# Minibinder design against an Enterobacterales metallophosphoesterase

Target sequence: MLIAQISDIHAAADNDNLSRLDRALAWLDRIAPDVLVLTGDLIDNGEIEGYSAIAARLATRPYPAFILPGNSDDRAAMRTVLNARYWTDGGKGPLHFAVDFKELRLIGLDTTVEGTAAGQVAEHLPWLRDALSAKGPAASLLFLHHHVFECGIAPMDRIMCGGSAALGTLLRDHPRRPLALATGHAHRPAAGTLAGIPAYLSGSICPANPLWLGSATIPPVADPPALMIHRLANGSLASHFIVV

Starting binder: MSLHDRLSDDELLRTISFYRREGVAAMKARFGEEGEDLAFMIASKDRGRSDRELAKVLKRYRRR

Predicted starting complex, target first:
């Protein structure tokens, strides 16, 4: 089973990020993934036309897509334009999903907080506990927009997922803890853990953020569009960082 | 209110020039965490832009 993850498109009229998305989708067309998950920050600058442009691109593909908001998204516009039936709250609440795909449950948590760039998960932990326990596959992947471990980009770490310690405790103690957590937000590929569970930061469709790890100057970075492929075979997960 | 929101257009241009000469450590020493945040924004949006072009790009973030 191949699960594709695309994150942080940040589409706007003044950038070429939809063209960068097209490069990633062209690569995915050759791979033919079973499913695509978008881990938030689809648009920039409140330009809600980006939702229709992204939806039109996805509509020509044979694989289903499941979408989460990020801190740059307009949740009300997402509900209206994307009108996804898999979001568990049809009103003004969080845009969570839990969908069973063969032997795997795909779980998405809406970590967005109105009025702030930082995420928060604490109020969603009861929903997550129940989603993990629901009848069906015991194996799951958990998707969030906001990253759940400090990646070393201090400005991004200051606006990471709040409540990550409590999330880690819940998942570590849960009999159906996910195989991995997969996030975006920081615009840099990275691997880490949350409470011993593998956690991944996807690279972004938009240009990557720089990394300097305490150096006095910020070195230049290459910024090709990036995505992830999560491969589940024989109960084993291998997650791939892809640049296109 | 962030540092780049508080800076005038001329101050922002001078701050971009200071960052490019002195680096992120100097920005943090001068302006604290807000200076580090601004250095990060400058580096993220540089893409080979002139100081004037970059200042225009950063102004868009003031209004978000």
């Amino acid at each position: 089973m191949l699960i594709a993850q695309i994150s942080d498109i940040h589409a706007a009229a003044d950038n070429d990020n939809l063209s960068r998305l097209d490069r990633a989708l062209a690569w995915l067309d050759r791979i033919a993934p079973d499913v695509l998950v978008l881990t938030g920050d689809l648009i920039d600058n409140g330009e809600i036309e980006g939702y229709s442009a992204i939806a039109a691109r996805l509509a020509t593909r044979p694989y289903p897509a499941f979408i989460l908001p990020g801190n740059s998204d307009d949740r009300a516009a997402m509900r209206t334009v994307l009108n996804a039936r898999y979001w568990t709250d049809g009103g003004k609440g969080p845009l969570h999903f839990a969908v069973d795909f063969k032997e795997l449950r795909l779980i998405g948590l809406d970590t967005t907080v109105e009025g702030t760039a930082a995420g928060q998960v604490a109020e969603h932990l009861p929903w997550l506990r129940d989603a993990l326990s629901a009848k069906g596959p015991a194996a799951s992947l958990l998707f969030l927009h906001h990253h759940v471990f400090e990646c070393g980009i201090a400005p991004m770490d200051r606006i990471m997922c709040g409540g990550s310690a409590a999330l880690g405790t819940l998942l570590r103690d849960h009999p159906r803890r996910p195989l991995a957590l997969a996030t975006g937000h920081a615009h840099r590929p990275a691997a880490g853990t949350l409470a011993g569970i593998p956690a991944y930061l996807s690279g972004s469709i938009c240009p990557a953020n720089p990394l300097w790890l305490g150096s006095a100057t910020i070195p230049p970075v290459a910024d090709p569009p990036a995505l992830m492929i999560h491969r589940l075979a024989n109960g084993s997960l291998a997650s791939h960082f892809i640049v296109v | 209110m962030s540092l780049h929101d508080r800076l005038s257009d001329d101050e922002l241009l001078r701050t971009i020039s200071f960052y490019r000469r002195e680096g992120v450590a100097a920005m943090k020493a001068r302006f604290g965490e807000e200076g580090e945040d601004l250095a990060f924004m400058i580096a993220s949006k540089d893409r080979g832009r002139s100081d004037r072009e970059l200042a225009k790009v950063l102004k868009r973030y003031r209004r978000r």

All structures and mutation effects were computed, and none were measured experimentally.

## 1. E33D and F40N

Following E33D and F40N, the complex showed greatly impaired predicted binding, so the starting binder remained the reference. F40, on binder helix 3, had lain against target I153, P155, M156, N209, P210 and W212. The small, polar N40 packed only against P155 and hydrogen-bonded to W212, probably leaving this largely hydrophobic patch poorly covered. D33 kept the salt bridge to target R158, but the binder shifted and its S44 lost a hydrogen bond to target N209.

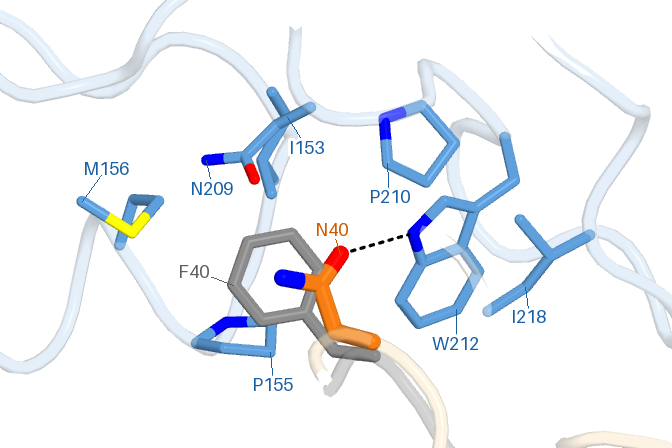
F40N, with the old side chain in gray, the new one in orange, and target residues including P155, P210 and W212 in blue. Throughout, dashed lines are the polar contacts of just the one model drawn; some don't hold up in repeat predictions, and the text doesn't count them.

## 2. H4L and A25L

H4L and A25L left predicted binding flat against the reference and were dropped. Neither residue at binder loop position 4 held a lasting contact. On helix 2, L25 touched target S215 as well as A216 but lacked alanine's backbone hydrogen bond to A216, possibly an even trade.

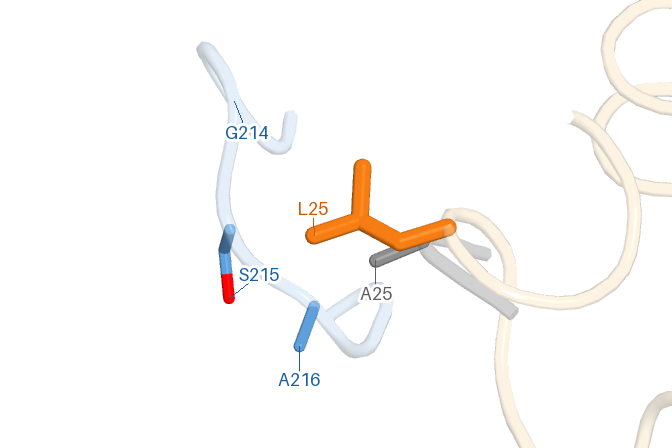
A25L beside target G214, S215 and A216.

## 3. F40Y

Our model suggested that F40Y enhanced recognition of the target, and this design became the reference. Tyrosine kept phenylalanine's packing, reached target I218 and hydrogen-bonded to the backbone of target P210. A hydroxyl anchoring the ring apparently outweighed the loss of backbone hydrogen bonds from binder V24 and A25 to target A216.

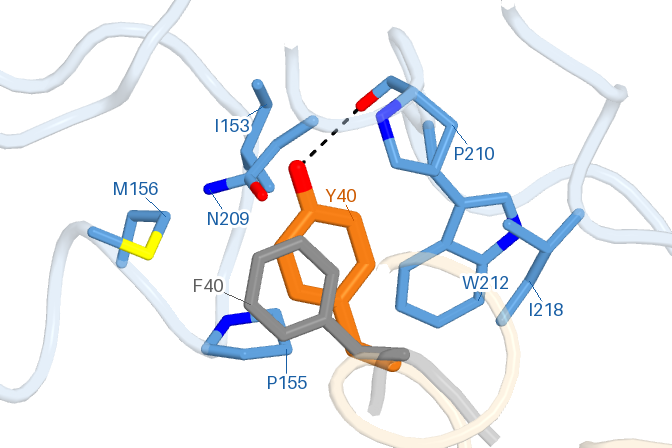
F40Y among target I153, P155, M156, N209, P210, W212 and I218.

## 4. R63K

With R63K included, the binder was predicted to track the reference closely, and the mutation was not kept. The swap preserved a positive charge in the binder's C-terminal tail, where neither side chain steadily engaged the target.

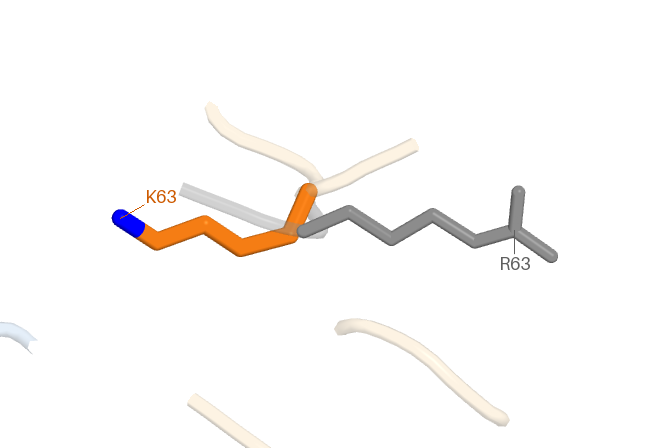
R63K, with no target residue near enough to draw.

## 5. E33Q, S44N and Y61M

After E33Q, S44N and Y61M, the modelled interface was plausibly much less stable, and the reference stood. Neutral Q33 lost the salt bridge to target R158. On binder helix 4, M61 only grazed target N45, whereas tyrosine had hydrogen-bonded to target D44. These losses seemed likelier causes than binder N44, which kept the hydrogen bond to target N209 and added packing there and on P210.

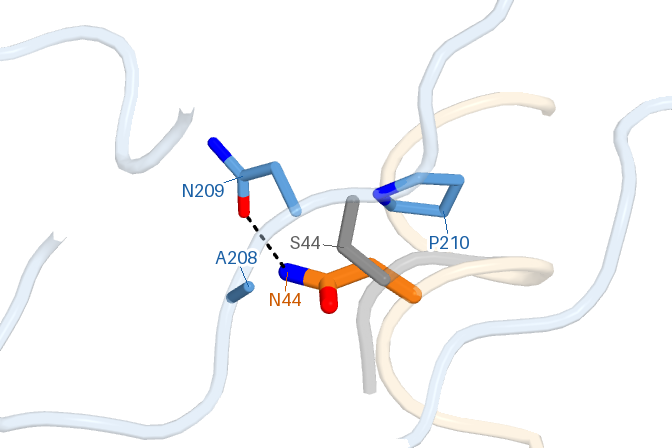
S44N beside target A208, N209 and P210.

## 6. R47S and Y61H

R47S and Y61H were expected to leave binding as it was, and neither was retained. Shortening binder loop residue 47 removed its contact with target P207, and H61 gave up the hydrogen bond to target D44. Both contacts therefore looked dispensable, pointing to E33Q as the stronger suspect in design 5.

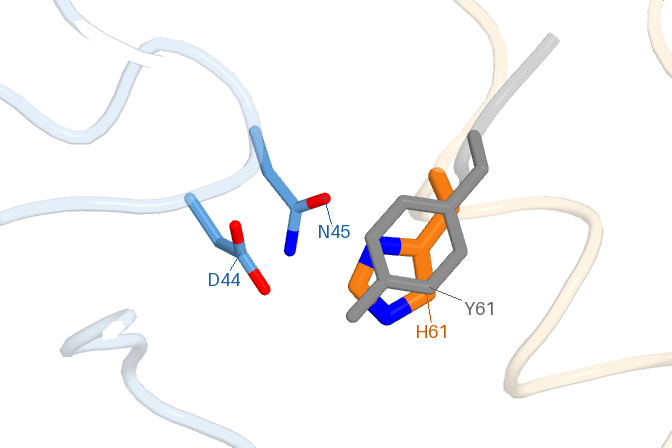
Y61H near target D44 and N45.

## 7. E33D, Y40W and K59R

Following E33D, Y40W and K59R, predicted binding fell far below the reference, and all were discarded. W40 covered the same target residues as tyrosine but lost the hydrogen bond to P210. The shorter D33 still paired with target R158, and binder position 59 stayed off the interface. The lost bond and a bulkier ring may have contributed, though the contacts did not explain so large a drop.

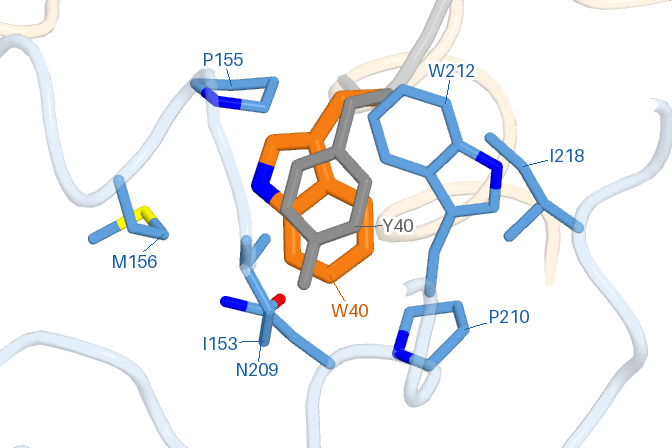
Y40W among target residues including M156, P210 and W212.

## 8. E33R, D37E and R64E

E33R, D37E and R64E sent predicted binding sharply down against the reference and were rejected. R33 replaced a salt bridge with a positive charge beside target R158, making repulsion the likely problem. One helical turn along, E37 kept its salt bridge to R158 but no longer rested on target P155. Binder position 64 had no lasting contact before or after.

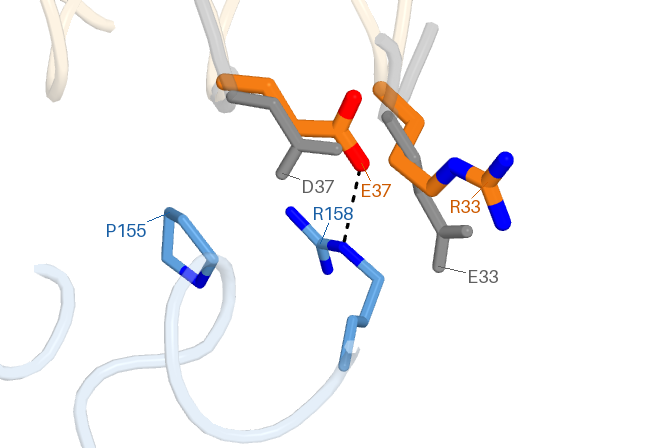
D37E and E33R beside target P155 and R158.

## 9. E36G, Y40F and R64K

Our model suggested that E36G, Y40F and R64K hindered recognition, so the reference was unchanged. Glycine removed E36's salt bridge to target R158 and most of its contact with W212, and may also have loosened helix 3. F40 surrendered the P210 hydrogen bond and I218 contact gained in design 3. Binder position 64 again stayed clear of the target.

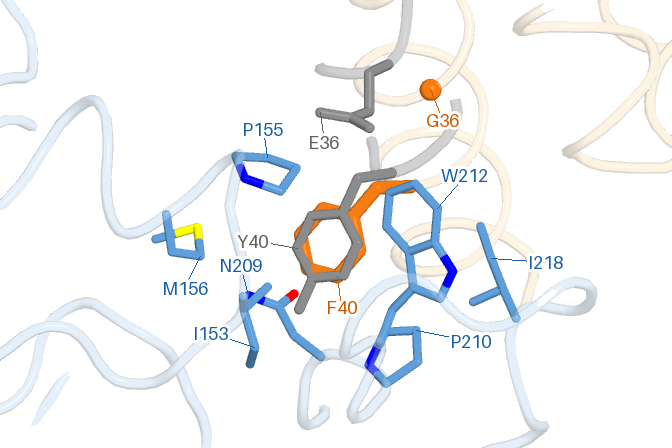
Y40F and E36G with target residues including R158, P210 and W212.

## 10. Y19W and D37L

With Y19W and D37L included, the binder was predicted to underperform the reference, and both were dropped. L37 still lay against target P155 but could not pair with R158, the probable cost. On binder helix 1, W19 lost only a glancing contact with target I218.

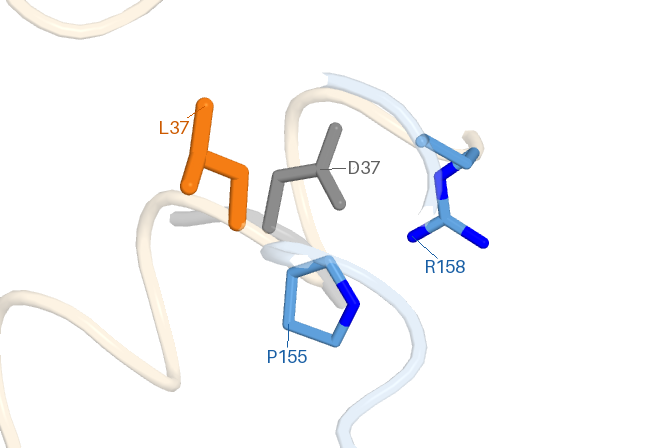
D37L beside target P155 and R158.

## 11. D37W and S44H

After D37W and S44H, the modelled interface was plausibly far less stable, and the reference stood. Binder D37 had paired with target R158, and S44 had hydrogen-bonded to target N209. The mutant could not be placed reliably, so its contacts were unknown, and crowding by the larger rings remained only a possibility.

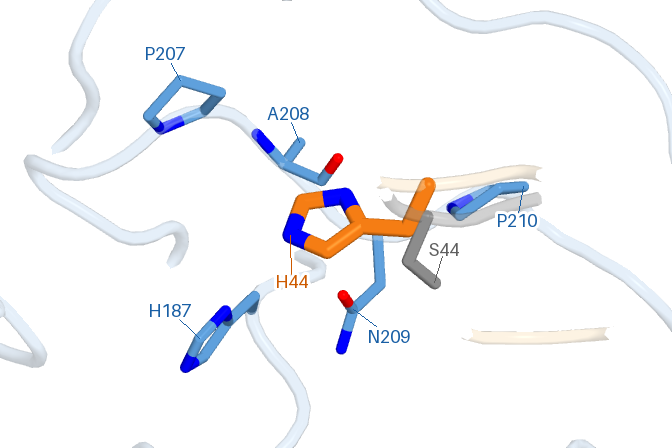
S44H near target H187, P207, N209 and P210.

## 12. A25M, R47Q and R60K

A25M, R47Q and R60K were expected to improve binding, and all were carried into a new reference. M25 settled against target A216, with which alanine no longer had steady contact. Binder Q47 kept the P207 contact without a charge. K60 retained the salt bridge to target D14 but lost the one to target E47, while binder Y40 slipped away from I218. The contacts did not clearly account for the gain, and no mutation could be credited alone.

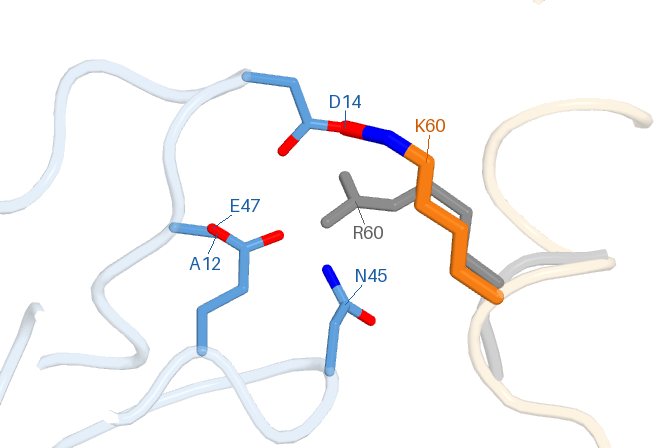
R60K near target A12, D14, N45 and E47.

## 13. E33D, A39S and A43L

Following E33D, A39S and A43L, the complex showed impaired predicted binding, and none was kept. D33 preserved the R158 salt bridge, and S39, like alanine, merely brushed target I218. L43 added target P210 to its I218 contact, while binder Y61 stopped packing against target D44. The cause was unclear, although every design containing E33D had fallen behind.

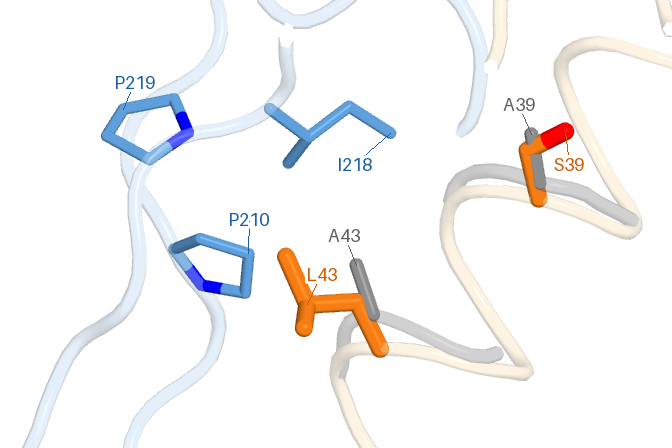
A43L and A39S beside target P210, I218 and P219.

## 14. D37Y

D37Y brought predicted binding down against the reference and was discarded. Tyrosine kept the contact with target P155 but lost the salt bridge to R158. As a lone mutation echoing D37L, it gave the clearest evidence that binder position 37 benefited from a negative charge.

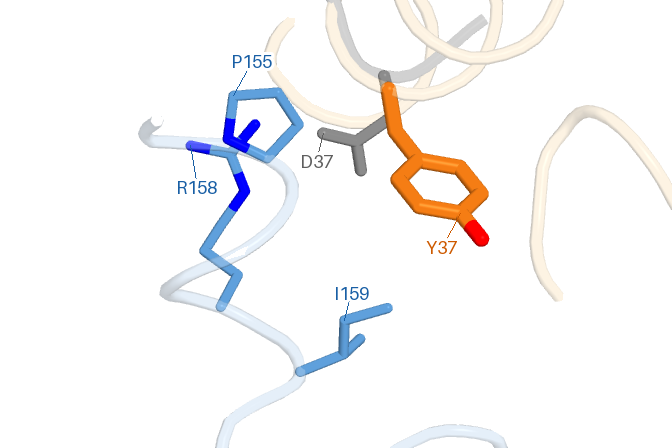
D37Y beside target P155, R158 and I159.

## 15. H4N and R63K

Our model suggested that H4N and R63K enhanced recognition, and both entered the reference. Binder position 4 remained off the interface. R63 had by now formed a hydrogen bond to the backbone of target G115, whereas K63 only skimmed G115 and T116. These contacts did not explain the gain, and R63K alone had been neutral in design 4.

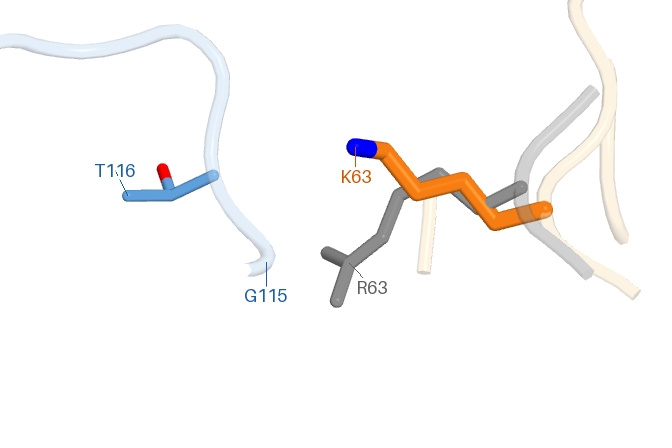
R63K near target G115 and T116.

## Best design and target preferences

Design 15 was the best overall, carrying H4N, A25M, F40Y, R47Q, R60K and R63K. It had a confidently modelled interface and far better predicted binding than the starting binder.

Final binder: MSLNDRLSDDELLRTISFYRREGVMAMKARFGEEGEDLAYMIASKDQGRSDRELAKVLKKYRKR

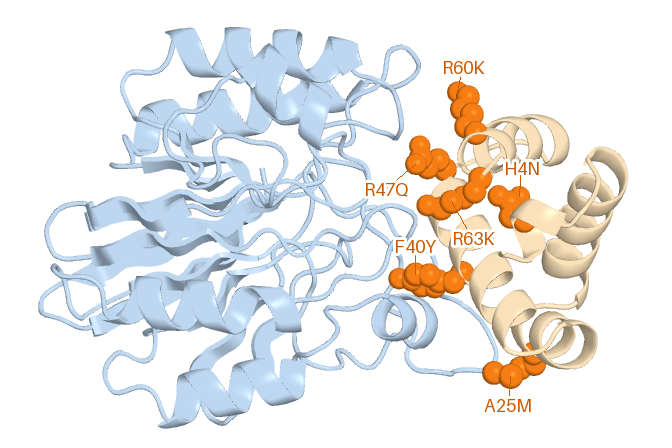
The whole final complex, with the target in pale blue, the binder in pale orange and side chains that differ from the start as orange spheres.

The predictions favored an interface carried by binder helix 3. Position 40 preferred tyrosine, whose ring covered the target patch around P155, M156 and W212 while also hydrogen-bonding to the P210 backbone. Target R158 favored the acidic binder trio E33, E36 and D37, although only position 37 was tested alone.

Around this core, the best binder had hydrophobic Y19, V24, M25 and A43 against the target's W212–I218 loop, small polar S44 at target N209, and positive K60 at target D14. Binder positions 47 and 61 tolerated some substitution.

The predictions argued against replacing Y40, removing or reversing the negative charges facing target R158, and, more tentatively, shortening E33 or introducing large rings at binder positions 37 and 44.